# Reshaping a nanobody against a SnoaL-like protein

Let's begin with the surface our nanobody covers: a patch of helices, strands and loops, rich in aromatic and aliphatic side chains. It belongs to a SnoaL-like domain-containing protein from Actinomycetes. All the structures and binding effects we discuss come from prediction, not from measurement.

Here is the target: MDEKSVTELVGRYIAIWNESDDRARRALLDDVFTPGATYVDPNTAAEGAPAIDRYIAAAQRNFGGMSFTFGEVLTHHDAVHFAWQVGPAGGAPVVGGFDVAWLDGGRIARLYGFFTGC

And here is the starting nanobody: QVQLVESGGGLVQPGGSLRLSCAASGRTFSNYSINSMAWFRQAPGQGLEAVATIRLNDGNPYYADSVKGRFTISRDNSKNTLYLQMNSLRAEDTAVYYCAALNLRDFWWLYWGQGTLVTVSS

A model of the two together, with the target as the first chain:
Amino acid sequence: MDEKSVTELVGRYIAIWNESDDRARRALLDDVFTPGATYVDPNTAAEGAPAIDRYIAAAQRNFGGMSFTFGEVLTHHDAVHFAWQVGPAGGAPVVGGFDVAWLDGGRIARLYGFFTGC
Amino acid sequence: QVQLVESGGGLVQPGGSLRLSCAASGRTFSNYSINSMAWFRQAPGQGLEAVATIRLNDGNPYYADSVKGRFTISRDNSKNTLYLQMNSLRAEDTAVYYCAALNLRDFWWLYWGQGTLVTVSS
Repeated sequence: MDEKSVTELVGRYIAIWNESDDRARRALLDDVFTPGATYVDPNTAAEGAPAIDRYIAAAQRNFGGMSFTFGEVLTHHDAVHFAWQVGPAGGAPVVGGFDVAWLDGGRIARLYGFFTGC
Repeated sequence: QVQLVESGGGLVQPGGSLRLSCAASGRTFSNYSINSMAWFRQAPGQGLEAVATIRLNDGNPYYADSVKGRFTISRDNSKNTLYLQMNSLRAEDTAVYYCAALNLRDFWWLYWGQGTLVTVSS
């Protein structure tokens, strides 16, 4: 994939975290992830779209009022690295991390999230 | 668990100053447990507004445009205390002010204090 297409994919991934409607969030997730995708961060290791969706929905209940943005996207071959931030909605950005992902057929097959400052 | 207790609110005239404090406590209050802290406010009949944030790893602050240049967020790590210095206060700064802490490693948990009332009036 070219850099523009990868950046658009990352944008759709971040939109999952900002989408509170269960049906809309799951549709975005199915568009972004491969069916057997894995998602790992310090709080979970999830496999498959239903598990990833449940994790994100549960996290959304805990950080209410926060929103996600993303920063620099780096890519080569099927590897992606991108920075992300989370902070109060409508306010200043705060803290976040970066993700490393492996793509398959233009979708995320594996994603590893890392928290910075921790 | 993190507990947050705000203090320092009160009645002040326009152009005056106040300093809010947020005492933080708990077994998990460390750099690994808390990623950032923030002050929010809610005026009567209004939504919740993020006023200022500070990242705990490097101390970098961010401010809402409505308070930039007038308010300063800071912290004292030795006392586990977050501050908001509010200068040049205006009537529109009247609100309940809440301290908040975000802990990404505690399942994205956002902790809130009980709030302290600031009234700016002649």

Numbering runs sequentially along each chain, without an antibody scheme. The binder's CDR3 lies against the target's helices and nearby loops, around N43, Y55, N62 and F63. CDR1 and CDR2 meet the target's strand at V94 and its tail at G117 and C118, while the framework rests on target P88. Each mutant is built from, and compared with, the best design so far, initially this one.

## F107->L and W108->R

We first change CDR3 with F107->L and W108->R, which are predicted to destabilize the complex greatly. Binder F107 lies against target N43, Y55 and A58. Binder W108 nestles among target W17, A59, F63, F68, W84 and F115, and hydrogen-bonds to Y55. The mutant cannot be placed reliably, but a charge probably suits that aromatic pocket poorly. We keep the starting design.

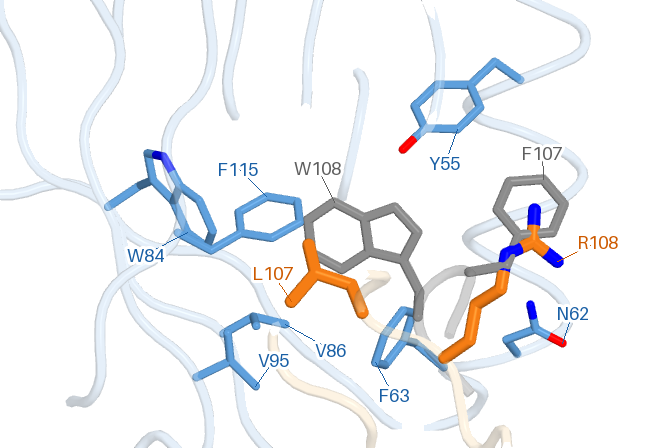
F107->L and W108->R near target Y55, F63 and W84, with old side chains gray, new ones orange and target residues blue. These views use one predicted model apiece and draw its polar contacts as dashes; the text goes by what most predictions agree on, which may be fewer bonds.

## W108->R and W109->F

With W108->R and W109->F, the modelled interface deteriorates sharply. Binder W109 leans on target N62, and phenylalanine would preserve a ring there. Arginine is the likelier culprit, though we have no dependable structure to check. Neither change stays.

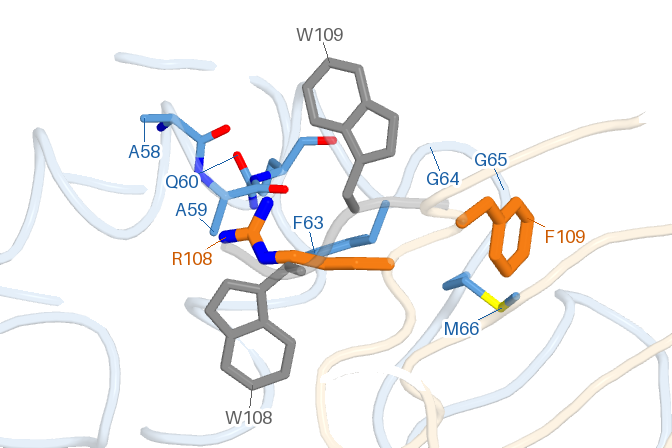
W108->R and W109->F, overlaid on the earlier pose, near target A59, F63 and M66.

## N57->R and W108->R

Pairing N57->R in CDR2 with W108->R is strongly disfavored by the calculation, so we drop both. Binder N57 originally touches target G117. A long arginine might crowd that tail, but the new geometry is uncertain, and losing tryptophan may be explanation enough.

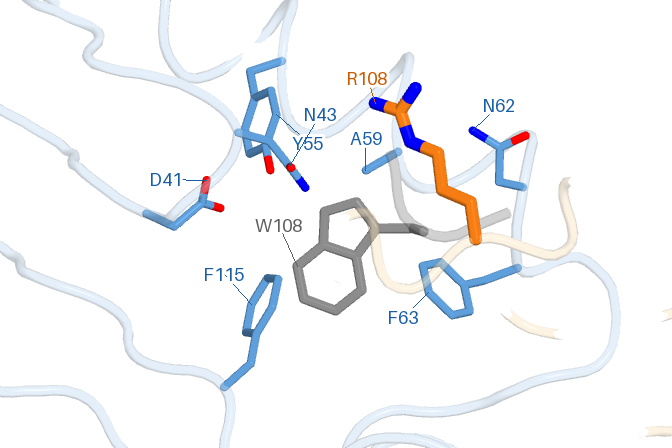
W108->R beside target D41, Y55 and F63.

## N31->S and W108->R

Next, N31->S in CDR1 joins W108->R, and the pair is predicted to destabilize the complex severely. Binder N31 only grazes target C118, so suspicion again falls on the pocket. No trustworthy pose emerges, and the starting design stands.

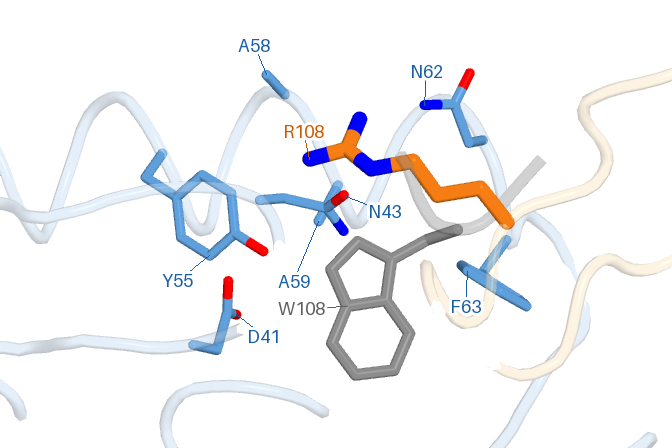
W108->R among target N43, Y55 and N62.

## S36->R and D106->E

S36->R in CDR1 and D106->E in CDR3 are heavily disfavored by the calculation, and we discard them. Binder S36 sits against target V94, whereas binder D106 just brushes target N43. The new contacts are unknown, but a bulky, charged residue may not fit against that valine.

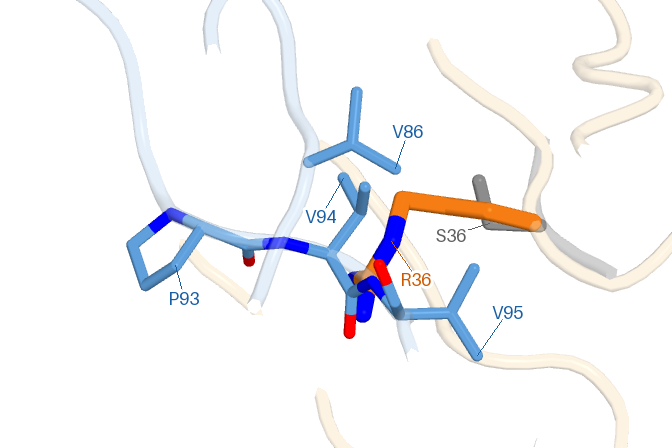
S36->R, overlaid on the earlier pose, near target P93, V94 and V95.

## N35->H and W108->R

Combine N35->H in CDR1 with W108->R, and the modelled interface deteriorates badly. Binder N35 starts against target C118. With no settled pose, we cannot judge histidine separately from the probable damage in the aromatic pocket. We leave this mutant behind.

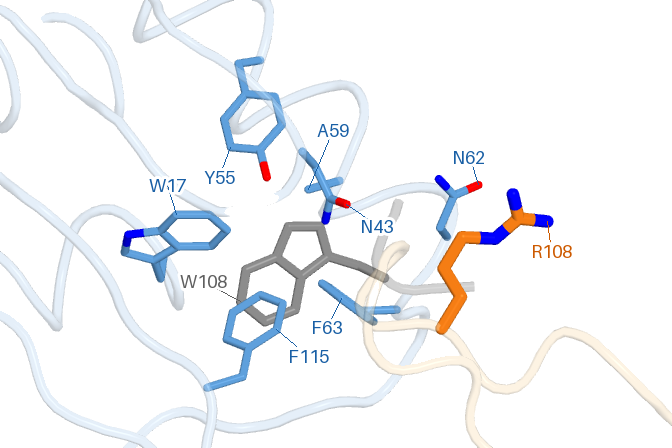
W108->R near target W17, F63 and F115.

## F107->W and W108->V

Now F107->W and W108->V move the tryptophan back one position, which is predicted to destabilize the complex greatly. Valine is hydrophobic but probably too short to reach target W17 and F68, and the neighboring tryptophan apparently cannot compensate. The placement is unresolved, and we retain neither change.

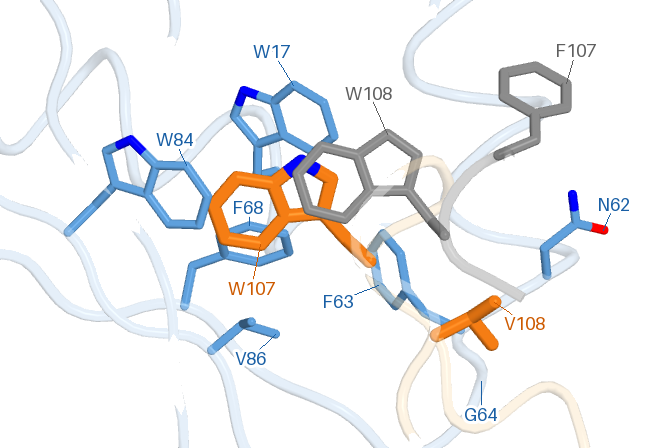
F107->W and W108->V, overlaid on the earlier pose, near target W17, F63 and F68.

## L104->F

The single CDR3 change L104->F is disfavored by the calculation. Binder L104 fits against target V95 and F115, with a backbone hydrogen bond to N43. A rigid ring may be too large here, although the mutant's pose is too uncertain to show a clash. Leucine stays.

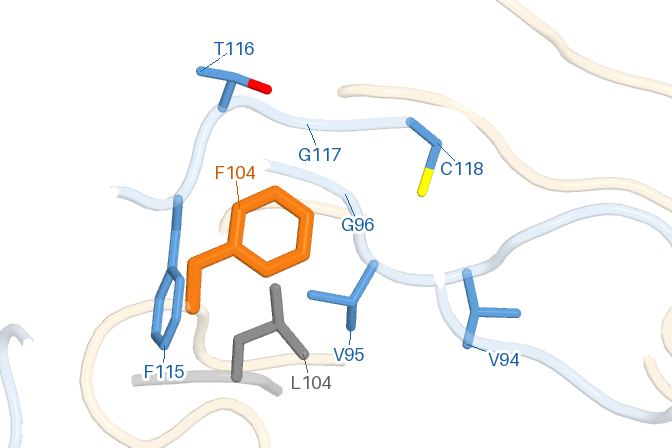
L104->F beside target V95, F115 and C118.

## D106->H and L110->F

With D106->H and L110->F in CDR3, the modelled interface deteriorates steeply. Binder L110 touches target F63 and M66, and its backbone hydrogen-bonds to that of target N62. Extra bulk could disturb this fit, but without a reliable structure we cannot rule out the histidine. We drop both.

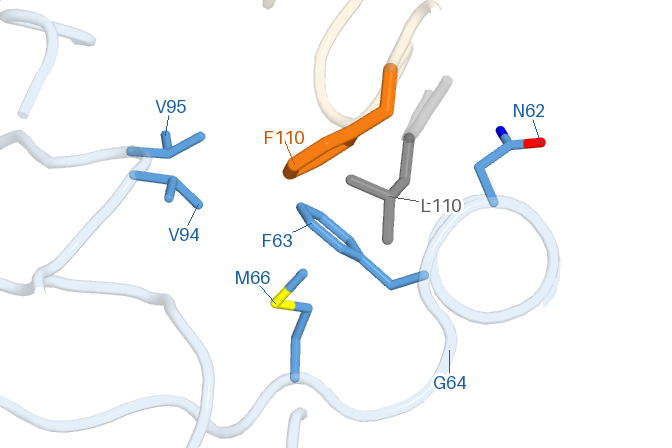
L110->F near target N62, F63 and M66.

## D106->L and F107->M

Together, D106->L and F107->M leave predicted stability about unchanged. The nanobody, however, sits differently. Binder L106 rests on target P42 and N43, with a backbone hydrogen bond to N43, which aspartate hardly reached. Binder residue 107 leaves target N43, Y55, A58 and N62 for V95 and F115. Gains and losses seem to cancel, and the starting design remains the best so far.

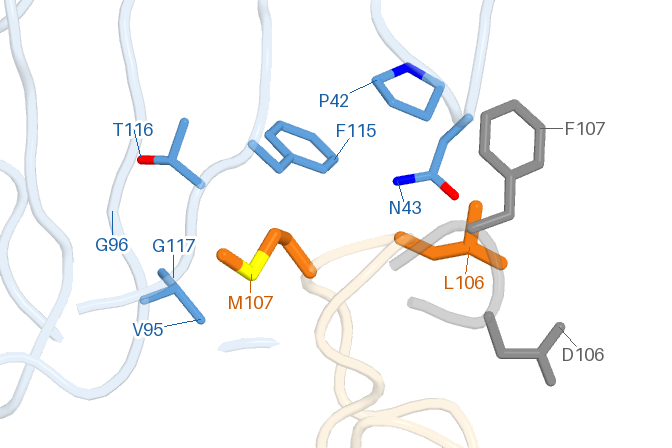
D106->L and F107->M near target P42, N43, V95 and F115, with the old binder overlaid on the new pose.

## W108->Y and L110->M

Still in CDR3, W108->Y and L110->M are strongly disfavored by the calculation. Both look conservative: tyrosine offers a ring to the target's aromatic pocket, and methionine offers a nonpolar chain to target F63 and M66. Yet one ring may not fill the space that tryptophan's two fused rings occupy. The mutant has no dependable placement, and methionine could share the blame. We take neither forward.

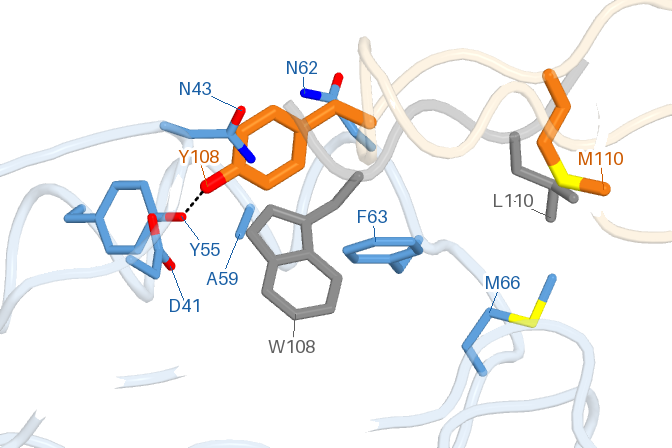
W108->Y and L110->M near target Y55, F63 and M66.

## F107->D and W108->M

When we make F107->D and W108->M, the modelled interface deteriorates. Aspartate puts a charge where the binder's ring lies on target Y55 and A58. Methionine stays nonpolar, but lacks tryptophan's broad face and its hydrogen-bonding nitrogen. Either loss could matter, and the new contacts are too uncertain to tell us which. The starting design is still the best design so far.

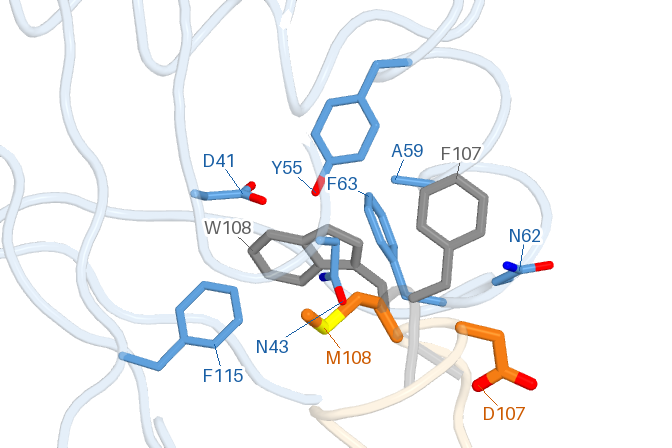
F107->D and W108->M, overlaid on the earlier pose, near target N43, Y55 and F63.

## N35->H and R55->F

N35->H in CDR1 and R55->F in CDR2 are predicted to stabilize the complex. Binder H35 trades target C118 for V95, F115 and T116, hydrogen-bonding to the T116 backbone. Where binder R55 has no lasting contact, F55 covers target V94, V95, G96 and T116. A ring plausibly suits this nonpolar strand better than a charge does.

Nearby, binder A50 and T53 gain hydrogen bonds to the backbone of target A92 and P93, respectively, while some packing disappears, including binder R105 on target P42. We carry both changes forward without being able to divide the credit.

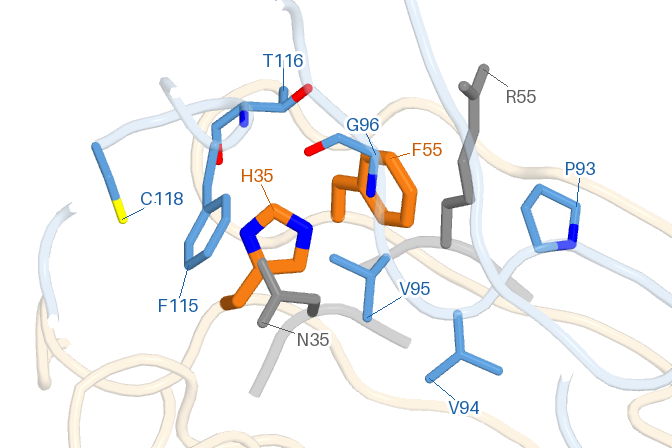
N35->H and R55->F beside target V94, V95, F115 and T116.

## L104->I

On this new background, L104->I in CDR3 is favored by the calculation, and we adopt it. Isoleucine keeps the backbone hydrogen bond to target N43 and the contact with F115, while exchanging V95 for C118. Next door, binder R105 returns to target P42. Isoleucine is the same size as leucine but branches closer to the backbone. Recall phenylalanine's result in the starting design: shape seems to count for more here than added bulk.

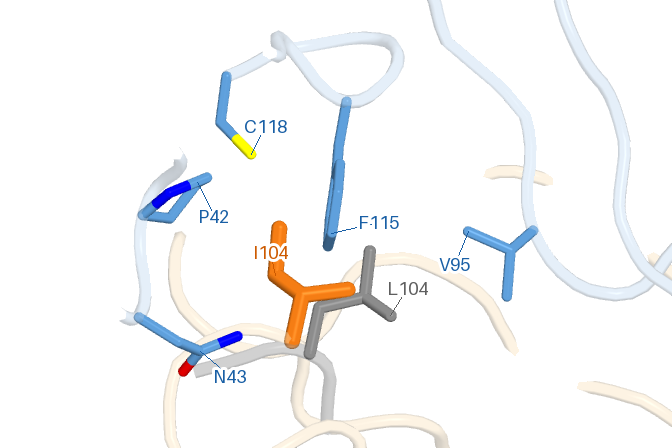
L104->I among target N43, V95, F115 and C118.

## H35->L and W108->R

Our next mutant carries H35->L and W108->R, and is predicted to destabilize the complex severely. In the best design so far, binder H35 hydrogen-bonds to the backbone of target G96 and T116, something a leucine side chain cannot do. Binder W108 still sits among target W17, F63, F68 and F115. Both sites probably suffer, though we get no reliable view of the mutant. We discard the pair.

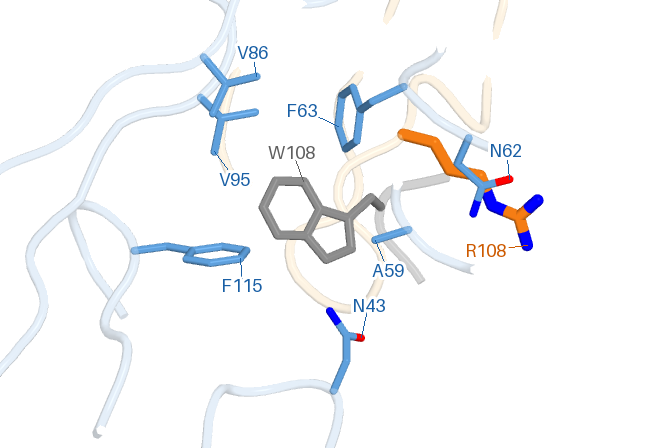
W108->R, overlaid on the earlier pose, near target A59, F63 and F115.

## S36->I and D106->S

With S36->I in CDR1 and D106->S in CDR3, the modelled interface deteriorates sharply, so neither stays. Binder S36 now hydrogen-bonds to the backbone of target V94, while binder D106 only skims target N43 and N62. Isoleucine, like arginine earlier, removes the hydroxyl and adds bulk, which suggests a tight spot. But both mutants also change position 106, and neither can be placed with confidence.

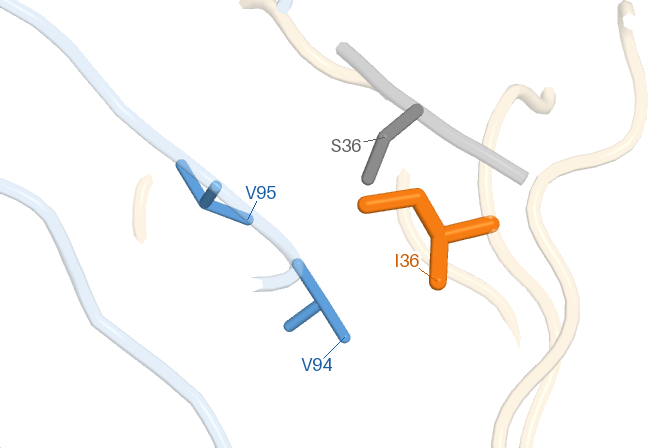
S36->I beside target V94 and V95.

## N60->S and N103->D

Now take N60->S in CDR2 with N103->D in CDR3: the modelled interface improves. Neither position makes a consistent contact with the target, before or after. The one gain is elsewhere, where binder F107 reaches target A59. Perhaps the loops settle differently, but the contacts do not really explain this result. The mutant becomes the best design so far.

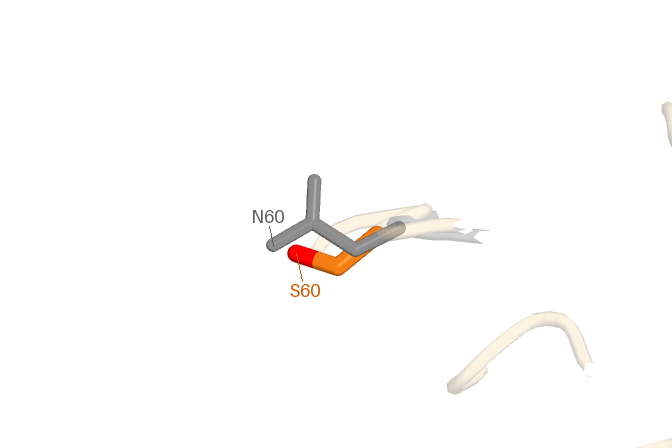
N60->S, with no target residue near enough to show.

## D58->T and F107->M

D58->T in CDR2 and F107->M in CDR3 are favored by the calculation, and we keep both. Binder T58 lightly touches target T116 and C118, where aspartate has no lasting contact. Binder M107 stays on target N43, Y55 and A58 but gives up A59. Its backbone keeps the hydrogen bond to target N62 and adds one to N43.

Elsewhere, binder F40 gains target M66 and binder F55 gains target P93, while binder H35 and N57 stop resting against target T116. A flexible methionine may help the loop settle. However, it brings no net gain alongside D106->L, so we cannot credit it alone.

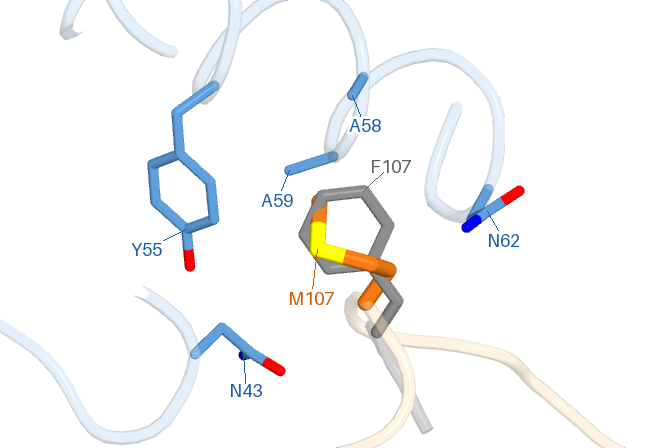
F107->M against target N43, Y55, A58 and N62.

## The resulting design and what the target wants

That mutant is our best overall, carrying N35->H, R55->F, D58->T, N60->S, N103->D, L104->I and F107->M. The calculation favors it far above the start and models its interface with confidence.

Here is its sequence: QVQLVESGGGLVQPGGSLRLSCAASGRTFSNYSIHSMAWFRQAPGQGLEAVATIFLNTGSPYYADSVKGRFTISRDNSKNTLYLQMNSLRAEDTAVYYCAALDIRDMWWLYWGQGTLVTVSS

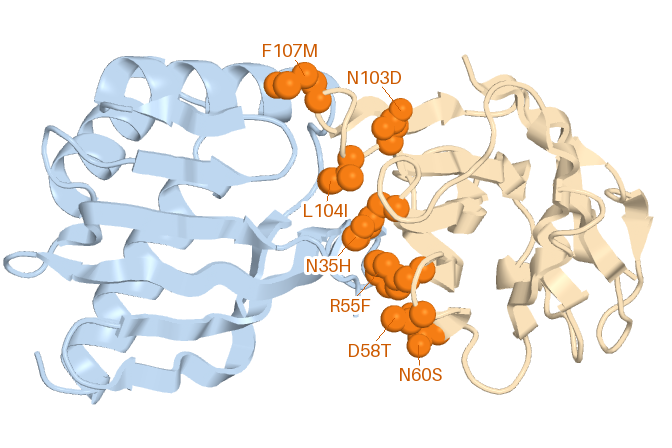
The whole final complex, target pale blue and binder pale orange, with side chains that differ from the start as orange spheres.

So what do the predictions favor? First, tryptophan at binder position 108, filling the pocket of target W17, F63, F68 and F115 and hydrogen-bonding to Y55. Every mutant that replaces it is disfavored, although each carries a second change. Around it, the favored design has medium-sized nonpolar side chains: isoleucine at 104 against target F115, and methionine at 107 against target Y55 and A58. The CDR3 backbone hydrogen-bonds to target N43 and N62.

Second, they favor covering the target's strand around V94 and V95. Here the binder offers a hydrogen-bonding ring at 35, a small serine at 36 and a nonpolar ring at 55, supported by framework F40 and A50 on target P88.

Finally, the predictions argue against a charged or smaller residue at binder position 108 and against phenylalanine at 104. With less certainty, since those changes come in pairs, they also discourage extra bulk at 36 or 110 and a charge at 107.